A tyrosine on one of the target's helices lay where the nanobody's CDR3 loop came to rest, with oily side chains on one hand and acidic ones on the other. The target was a Sel1 repeat family protein from an unclassified Pseudomonas, possibly a single domain of it. Nobody measured binding here; every structure and effect was computed.

Target sequence: MKASAENGYPLAMMGLAAIMIEKNDLASFRNWNEKAADSSYVEGVFGYASYIGEENSKYGFAFDPIKSYALLSNLLELNGGGNVVRDVNDTLPDIEKNMSKEHIEKAKELAKAWKANHPPLSFFPDKLGY

Starting nanobody: QVQLQESGGGLVQAGGSLRLSCAGSGRLSRFYSIAWFRQAPGKEREFVSSITTFEDTTVYRDSVKGRFTIARDNAANAVYLQMNSLKPEDTAVYYCAASRIRFVPDYWGQGTQVTVSS

Backbone model:
């Protein structure tokens, strides 16, 4: 399982993030969360977007509501992700309250760019790209 | 910051039922999972049950399977723990916890006391 994180397996990345919290290594915690999201693992994308979407993070995530919105909105396009779609739709209006129309448009552009530069979204943590 | 508040605890006789609620100052659906833990005096805190966002997957400690049911109600912005067939060994302070990712409880409630008399 440790070797899986070193080979880029998203579930192992999230396990390492939990270990970094136990060691109070917040920089590594943030980095592993971002890596899990960058692998396009749905749980990793959701978690990272949720962390950067919260002001005054106790873990030191920089507040980035535009990126948070972008990443969450990409989850709305999941095939077979009905519960994810439900939960993202419950969440996006709260984030939108702090965003101008211009910021929402920037988030949509970021969402497209992010998808173009990352693997397809996947629910399967033991397979890269799926 | 998100604040969690438990309610529904109290005193009940063995064999009785209680329903605990976990409410949040923000949307609970923004978390990957909501879990219940409990802690009896002089003992370590222990996992009771959890429910995840994506699949509504539920997990139960073996000693409560068949007696406890966790459920999520997004419209009410709450997670419930229905506790049936209560036993004196279920006596504890019950806490809800919210996690944005697996393995990391980010927020904890203040707890609600459940006391089961014989």
């Amino acid at each position: 399982m440790k070797a899986s994180a070193e080979n880029g397996y998203p579930l192992a990345m999230m396990g390492l993030a939990a270990i970094m919290i136990e060691k109070n290594d917040l920089a590594s915690f943030r980095n592993w969360n971002e890596k899990a999201a960058d692998s396009s693992y749905v749980e990793g994308v959701f978690g990272y977007a949720s962390y950067i979407g919260e002001e005054n993070s106790k873990y030191g995530f920089a507040f980035d509501p535009i990126k948070s919105y972008a990443l969450l909105s990409n989850l709305l396009e999941l095939n077979g992700g009905g519960n994810v779609v439900r939960d993202v739709n419950d969440t996006l209006p709260d984030i939108e309250k702090n965003m101008s129309k211009e910021h929402i448009e920037k988030a949509k552009e970021l969402a497209k760019a992010w998808k173009a530069n990352h693997p397809p979204l996947s629910f399967f943590p033991d397979k890269l790209g799926y | 910051q998100v604040q969690l508040q438990e309610s529904g605890g109290g005193l009940v006789q063995a064999g009785g039922s209680l329903r605990l609620s976990c409410a949040g100052s923000g949307r609970l659906s923004r978390f990957y999972s909501i879990a219940w833990f409990r802690q009896a005096p002089g003992k370590e805190r222990e996992f009771v049950s959890s429910i995840t966002t994506f699949e509504d997957t539920t997990v139960y400690r073996d000693s409560v399977k068949g007696r406890f049911t966790i459920a999520r109600d997004n419209a009410a912005n709450a997670v419930y723990l229905q506790m049936n067939s209560l036993k004196p060994e279920d006596t504890a302070v019950y806490y809800c916890a919210a996690s944005r990712i697996r393995f990391v409880p980010d927020y904890w409630g203040q707890g609600t006391q459940v006391t089961v008399s014989s």

Numbering runs sequentially along each chain and follows no antibody scheme. At the outset, CDR3 covered that tyrosine, the target's Tyr51, while CDR1 and CDR2 reached toward the target's Glu43, Phe46, Asp87 and Asp90. Each candidate was compared with the parent sequence, the best design up to that point.

The first candidate combined I101T, R102K, P105R and Y107R in CDR3, and was predicted to destabilize the complex severely. No reliable pose emerged. The binder's Ile101 had nestled against the target's Met14, Phe29, Gly47 and Tyr51, and its Arg102 had paired with the target's Glu43. A polar threonine may have suited that greasy pocket poorly, but no single swap could be blamed.

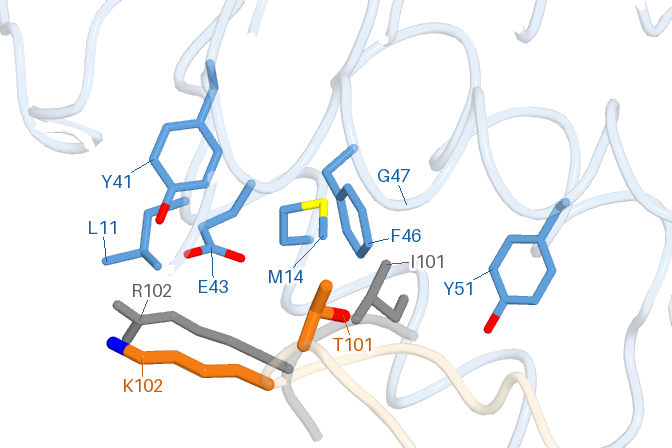
I101T and R102K near the target's Met14, Glu43 and Tyr51, with old side chains gray, new ones orange and target residues blue. These views use one predicted model apiece and draw its polar contacts as dashes; the text counts only contacts that most of the models share.

With D106V alone, predicted binding was far weaker. This CDR3 aspartate had hydrogen-bonded to the target's Tyr51 and Tyr59, and through a backbone contact to Lys58. Valine's side chain cannot accept hydrogen bonds from tyrosine hydroxyls, which probably explains why the model could no longer place the nanobody with confidence.

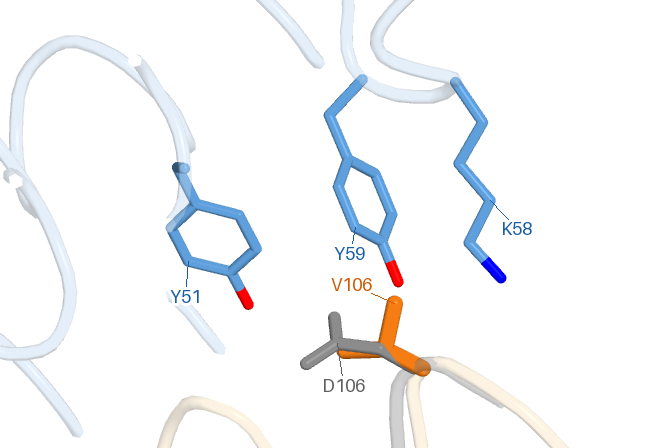
D106V laid onto the parent's pose, beside the target's Tyr51, Lys58 and Tyr59.

Y32P, in CDR1, was favored by the calculation and became the parent sequence. The tyrosine had hydrogen-bonded to the target's Glu43, whereas proline leaned on the target's Phe46. Nearby, the binder's Arg30 gave up a backbone hydrogen bond to the target's Ser50 and gained a salt bridge with Asp94. The benefit may have come from the loop resettling as much as from proline's own contact.

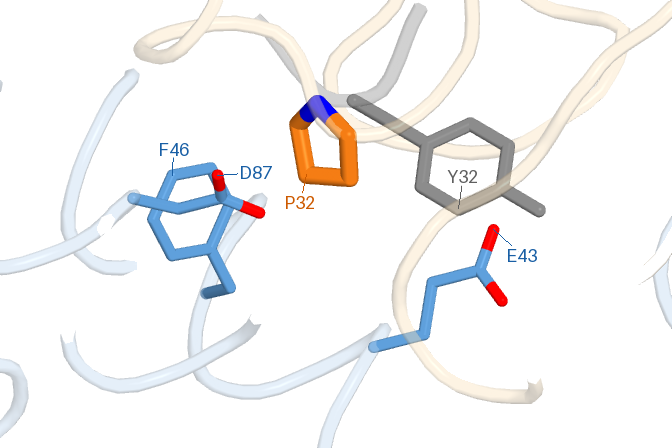
Y32P with the target's Glu43, Phe46 and Asp87.

The calculation disfavored S29Q, also in CDR1. Serine had hydrogen-bonded to the target's Asp90; the longer glutamine bonded to Arg86 instead, and the binder's Arg30 lost touch with the target's Thr91. In this setting, the extra reach seemed to draw the loop toward a less useful partner.

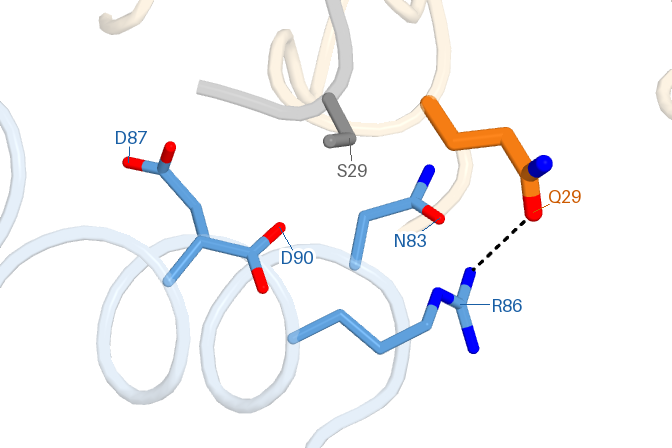
S29Q among the target's Asn83, Arg86, Asp87 and Asp90.

Together, P32Y, F54L, I101A and R102G were predicted to be strongly destabilizing, and the pose became uncertain. In CDR2, Phe54 had rested against the target's Glu43, Phe46, Val84 and Phe123. Shrinking it along with the binder's Ile101 and Arg102 plausibly removed too much buried surface, as well as the salt bridge to Glu43.

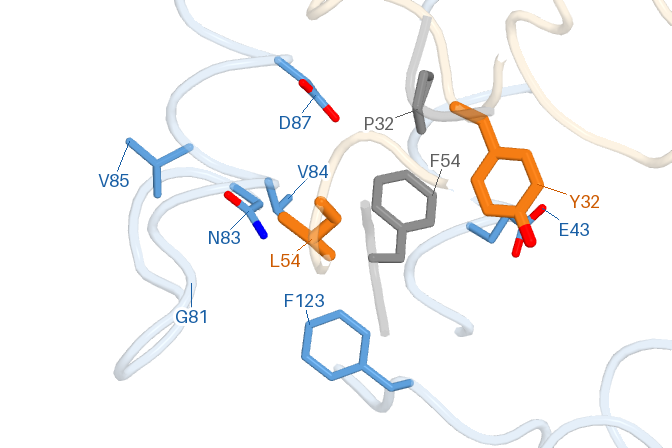
F54L and P32Y laid onto the parent's pose, near the target's Glu43, Val84 and Phe123.

R102Y on its own made predicted binding much weaker. Arginine had held the target's Glu43 through a salt bridge and a backbone hydrogen bond. With tyrosine there was no dependable pose, suggesting that a rigid, neutral ring was a poor substitute for a flexible cation beside this acid.

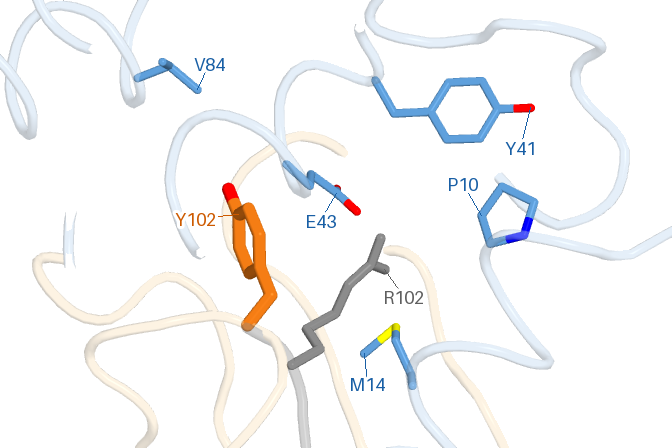
R102Y with the target's Met14, Tyr41 and Glu43.

R30I was predicted to destabilize the complex. The CDR1 arginine had lain along the target's Asp90 and Thr91 and paired with Asp94. Isoleucine kept only the Asp90 contact, and some CDR3 packing shifted too. A short, uncharged side chain apparently had little to offer this acidic stretch.

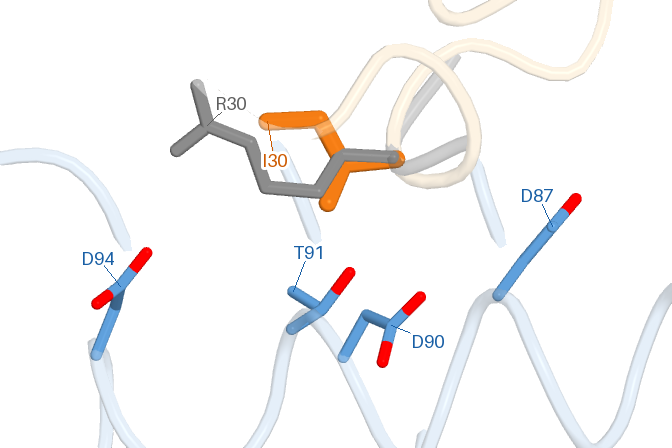
R30I facing the target's Asp90, Thr91 and Asp94.

A candidate carrying R30Y, T53V, F54L and R100T was heavily disfavored by the calculation. It touched every CDR and left no trustworthy pose. The binder's Arg30 and Arg100 had formed salt bridges with the target's Asp94 and Glu54, and its Thr53 had hydrogen-bonded to the target's Asp87. None of the replacement side chains could reproduce those particular pairings, though their separate costs were unknown.

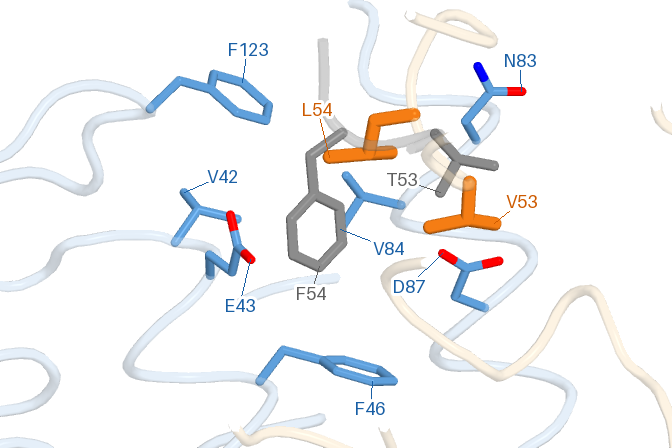
F54L and T53V laid onto the parent's pose, near the target's Phe46, Val84 and Asp87.

T53H, in CDR2, left predicted binding essentially unchanged, so the parent stayed. Like threonine, histidine hydrogen-bonded to the target's Asp87 and kept the backbone bond to Asn83. Its ring added packing against Asp87 without evident benefit.

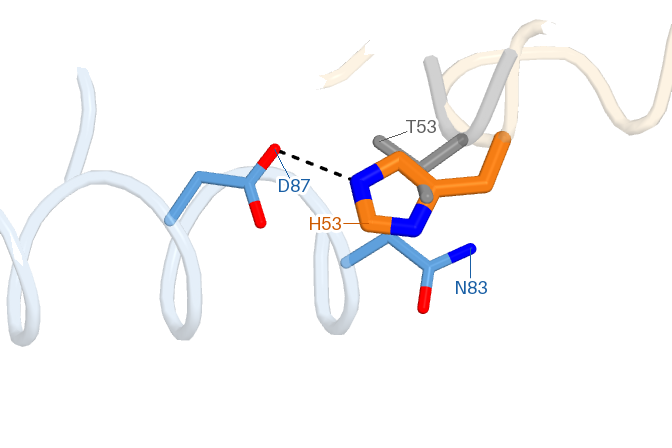
T53H beside the target's Asn83 and Asp87.

Predicted binding fell sharply with R27K, I101Y, P105I and D106S, and the nanobody had no convincing placement. Tyrosine may have crowded the pocket that the binder's Ile101 had filled, while serine may have been too short to replace Asp106 against the target's Tyr51 and Tyr59. Either idea was only an inference from a combined change.

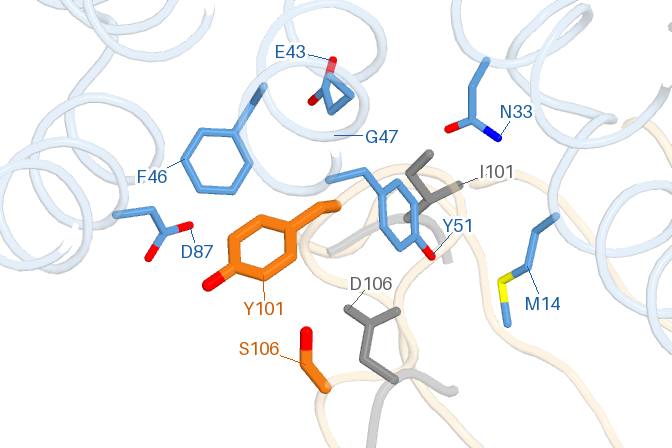
I101Y and D106S with the target's Phe46, Gly47 and Tyr51.

R102K, this time alone, was predicted to stabilize the complex and was carried forward. Lysine kept the packing and backbone hydrogen bond with the target's Glu43, although the salt bridge was absent from this model. Meanwhile, Phe37 in the binder's framework came to rest on the target's Asn7, Gly8 and Tyr9. Perhaps the slimmer cation let the nanobody settle closer to that loop.

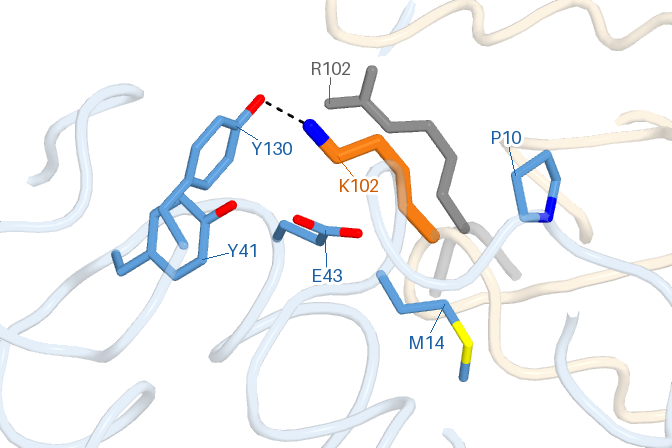
R102K near the target's Met14, Tyr41 and Glu43.

The combination of P32A, E55D, K102V and Y107F was strongly disfavored, and no credible pose remained. The binder's Glu55 and Tyr107 had contributed little direct contact in this parent. Suspicion therefore fell on replacing Pro32, which lay against the target's Phe46, and Lys102, which lay against its Glu43, but neither swap was isolated.

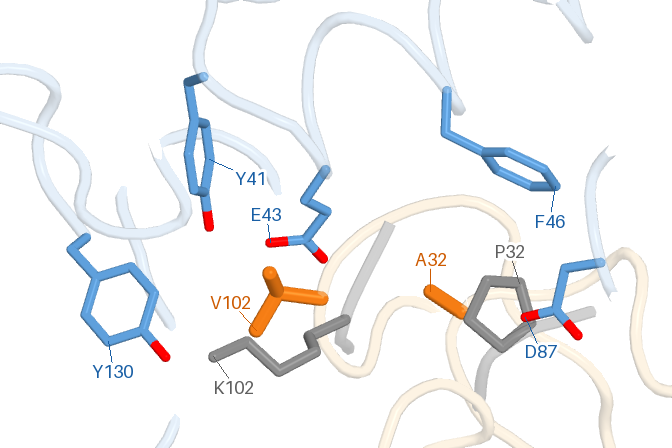
K102V and P32A laid onto the parent's pose, by the target's Glu43 and Phe46.

With S29Q, P32Y, T53I and R100Y together, predicted binding was stronger, and this candidate became the parent sequence. The binder's Gln29 now hydrogen-bonded to the target's Asp87 and Asp90. The restored Tyr32 packed against the target's Glu43 and Phe46, and Ile53 exchanged threonine's hydrogen bonds for packing on Phe46 and Asp87. In CDR3, Tyr100 lay along the target's Ser50 and Tyr51, replacing the salt bridge to Glu54 with a hydrogen bond. The binder's Arg27 also took over the pairing with the target's Asp94 from Arg30.

The credit belonged to the set as a whole. Glutamine at 29 had been disfavored alone, and proline had earlier beaten tyrosine at 32, so the value of these residues appeared to depend on their neighbors.

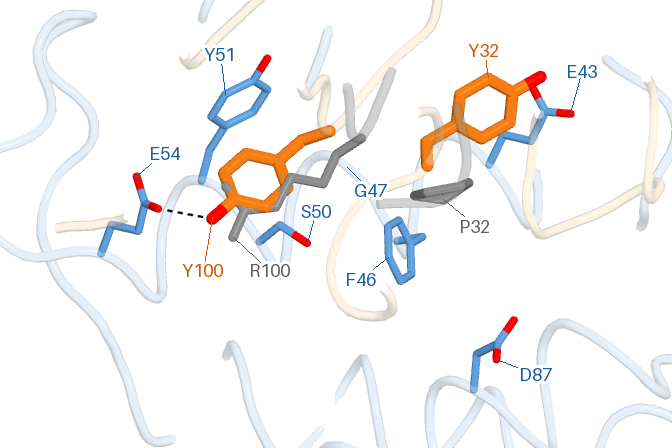
R100Y and P32Y with the target's Glu43, Phe46, Tyr51 and Glu54.

Q29R, F54I, I101A and V104G were predicted to destabilize the complex greatly. The binder's Arg29 paired with the target's Asp90 but also approached the like-charged Arg86. The smaller side chain at 54 lost the target's Val42, Phe46 and Val84, and those at 101 and 104 lost the target's Phe29. The pose shifted, and the framework came away from the target's Gly8 and Tyr9. A new salt bridge evidently could not offset the other changes.

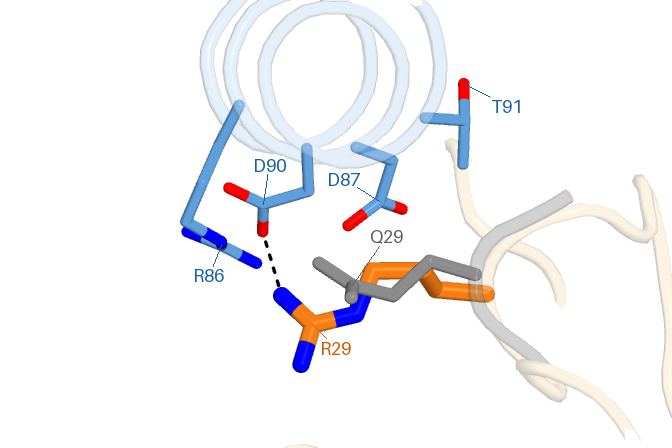
Q29R among the target's Arg86, Asp87, Asp90 and Thr91.

D56S made no appreciable difference to the calculation and was not kept. This CDR2 aspartate had only grazed the target's Asn83, and serine formed a hydrogen bond with it. At the edge of the interface, such a bond may be worth little more than one to water.

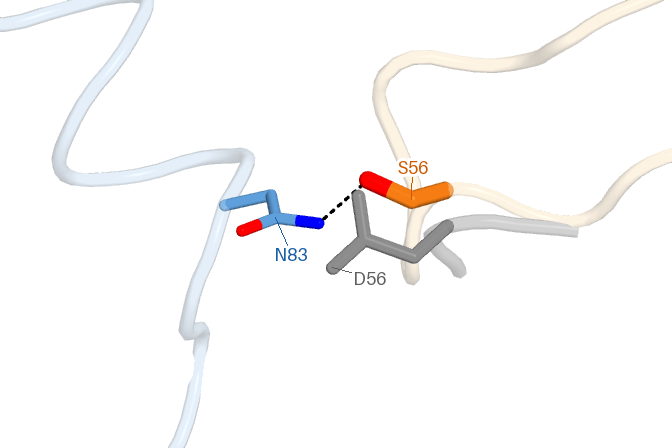
D56S next to the target's Asn83.

For I53V, predicted binding was about the same, and isoleucine stayed. Valine still touched the target's Asp87 but no longer reached Phe46, while the binder's Phe54 gained a backbone hydrogen bond to the target's Asn83. The small loss and gain may have canceled.

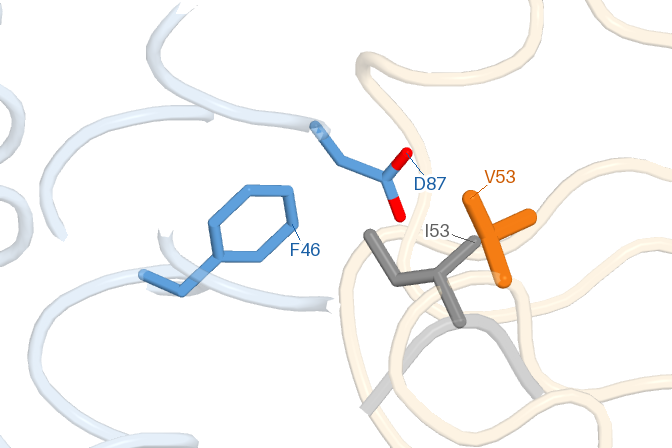
I53V with the target's Phe46 and Asp87.

The calculation disfavored Q29S, I101L, K102E and F103G by a wide margin. The binder's Lys102 had a salt bridge with the target's Glu43 in this parent, and glutamate put a like charge there instead. Glycine surrendered most of Phe103's packing on the target's Tyr9, Met13 and Met14, and serine lacked Gln29's hydrogen bonds to the target's Asp87 and Asp90. Leucine retained isoleucine's contacts, so charge repulsion and the missing ring seemed likelier causes.

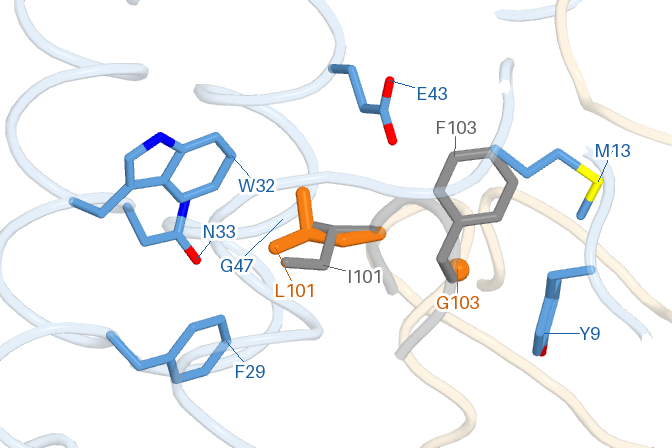
I101L and F103G near the target's Tyr9, Met13, Phe29 and Gly47.

The best design overall was the one produced by S29Q, P32Y, T53I and R100Y on the parent carrying R102K. With position 32 back to tyrosine, its net changes were S29Q, T53I, R100Y and R102K. Its interface was modelled with confidence, and its predicted binding was far stronger than at the start.

Final nanobody: QVQLQESGGGLVQAGGSLRLSCAGSGRLQRFYSIAWFRQAPGKEREFVSSITIFEDTTVYRDSVKGRFTIARDNAANAVYLQMNSLKPEDTAVYYCAASYIKFVPDYWGQGTQVTVSS

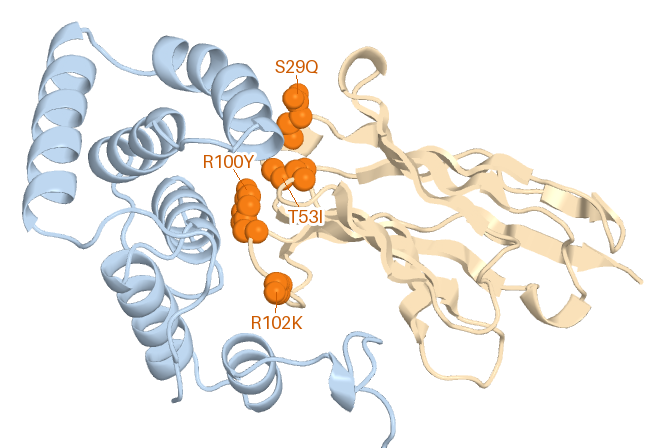
The whole final complex, with the target pale blue, the binder pale orange and side chains that differ from the start as orange spheres.

The predictions favored a binder that answered this target's acids with positive or hydrogen-bonding side chains. That meant lysine at 102 beside the target's Glu43, and Arg27, Arg30 and, in the right company, Gln29 along the target's helix from Asp87 to Asp94. They also favored aspartate at 106, facing the target's Tyr51 and Tyr59.

Hydrophobic bulk carried the rest of the modelled interface: the binder's Phe54 against the target's Phe46 and Val84, Ile101 and Val104 around the target's Phe29, and Phe103 on its Tyr9, Met13 and Met14. These were only ever changed in groups, so their individual worth remained uncertain. Tyr100 fitted beside the target's Tyr51 as part of a favored set, and positions 53 and 56 tolerated the single swaps tried. The predictions argued against valine at 106, isoleucine at 30 and tyrosine at 102, and, less directly, against placing an acid next to Glu43 or trimming several of the large hydrophobic side chains at once.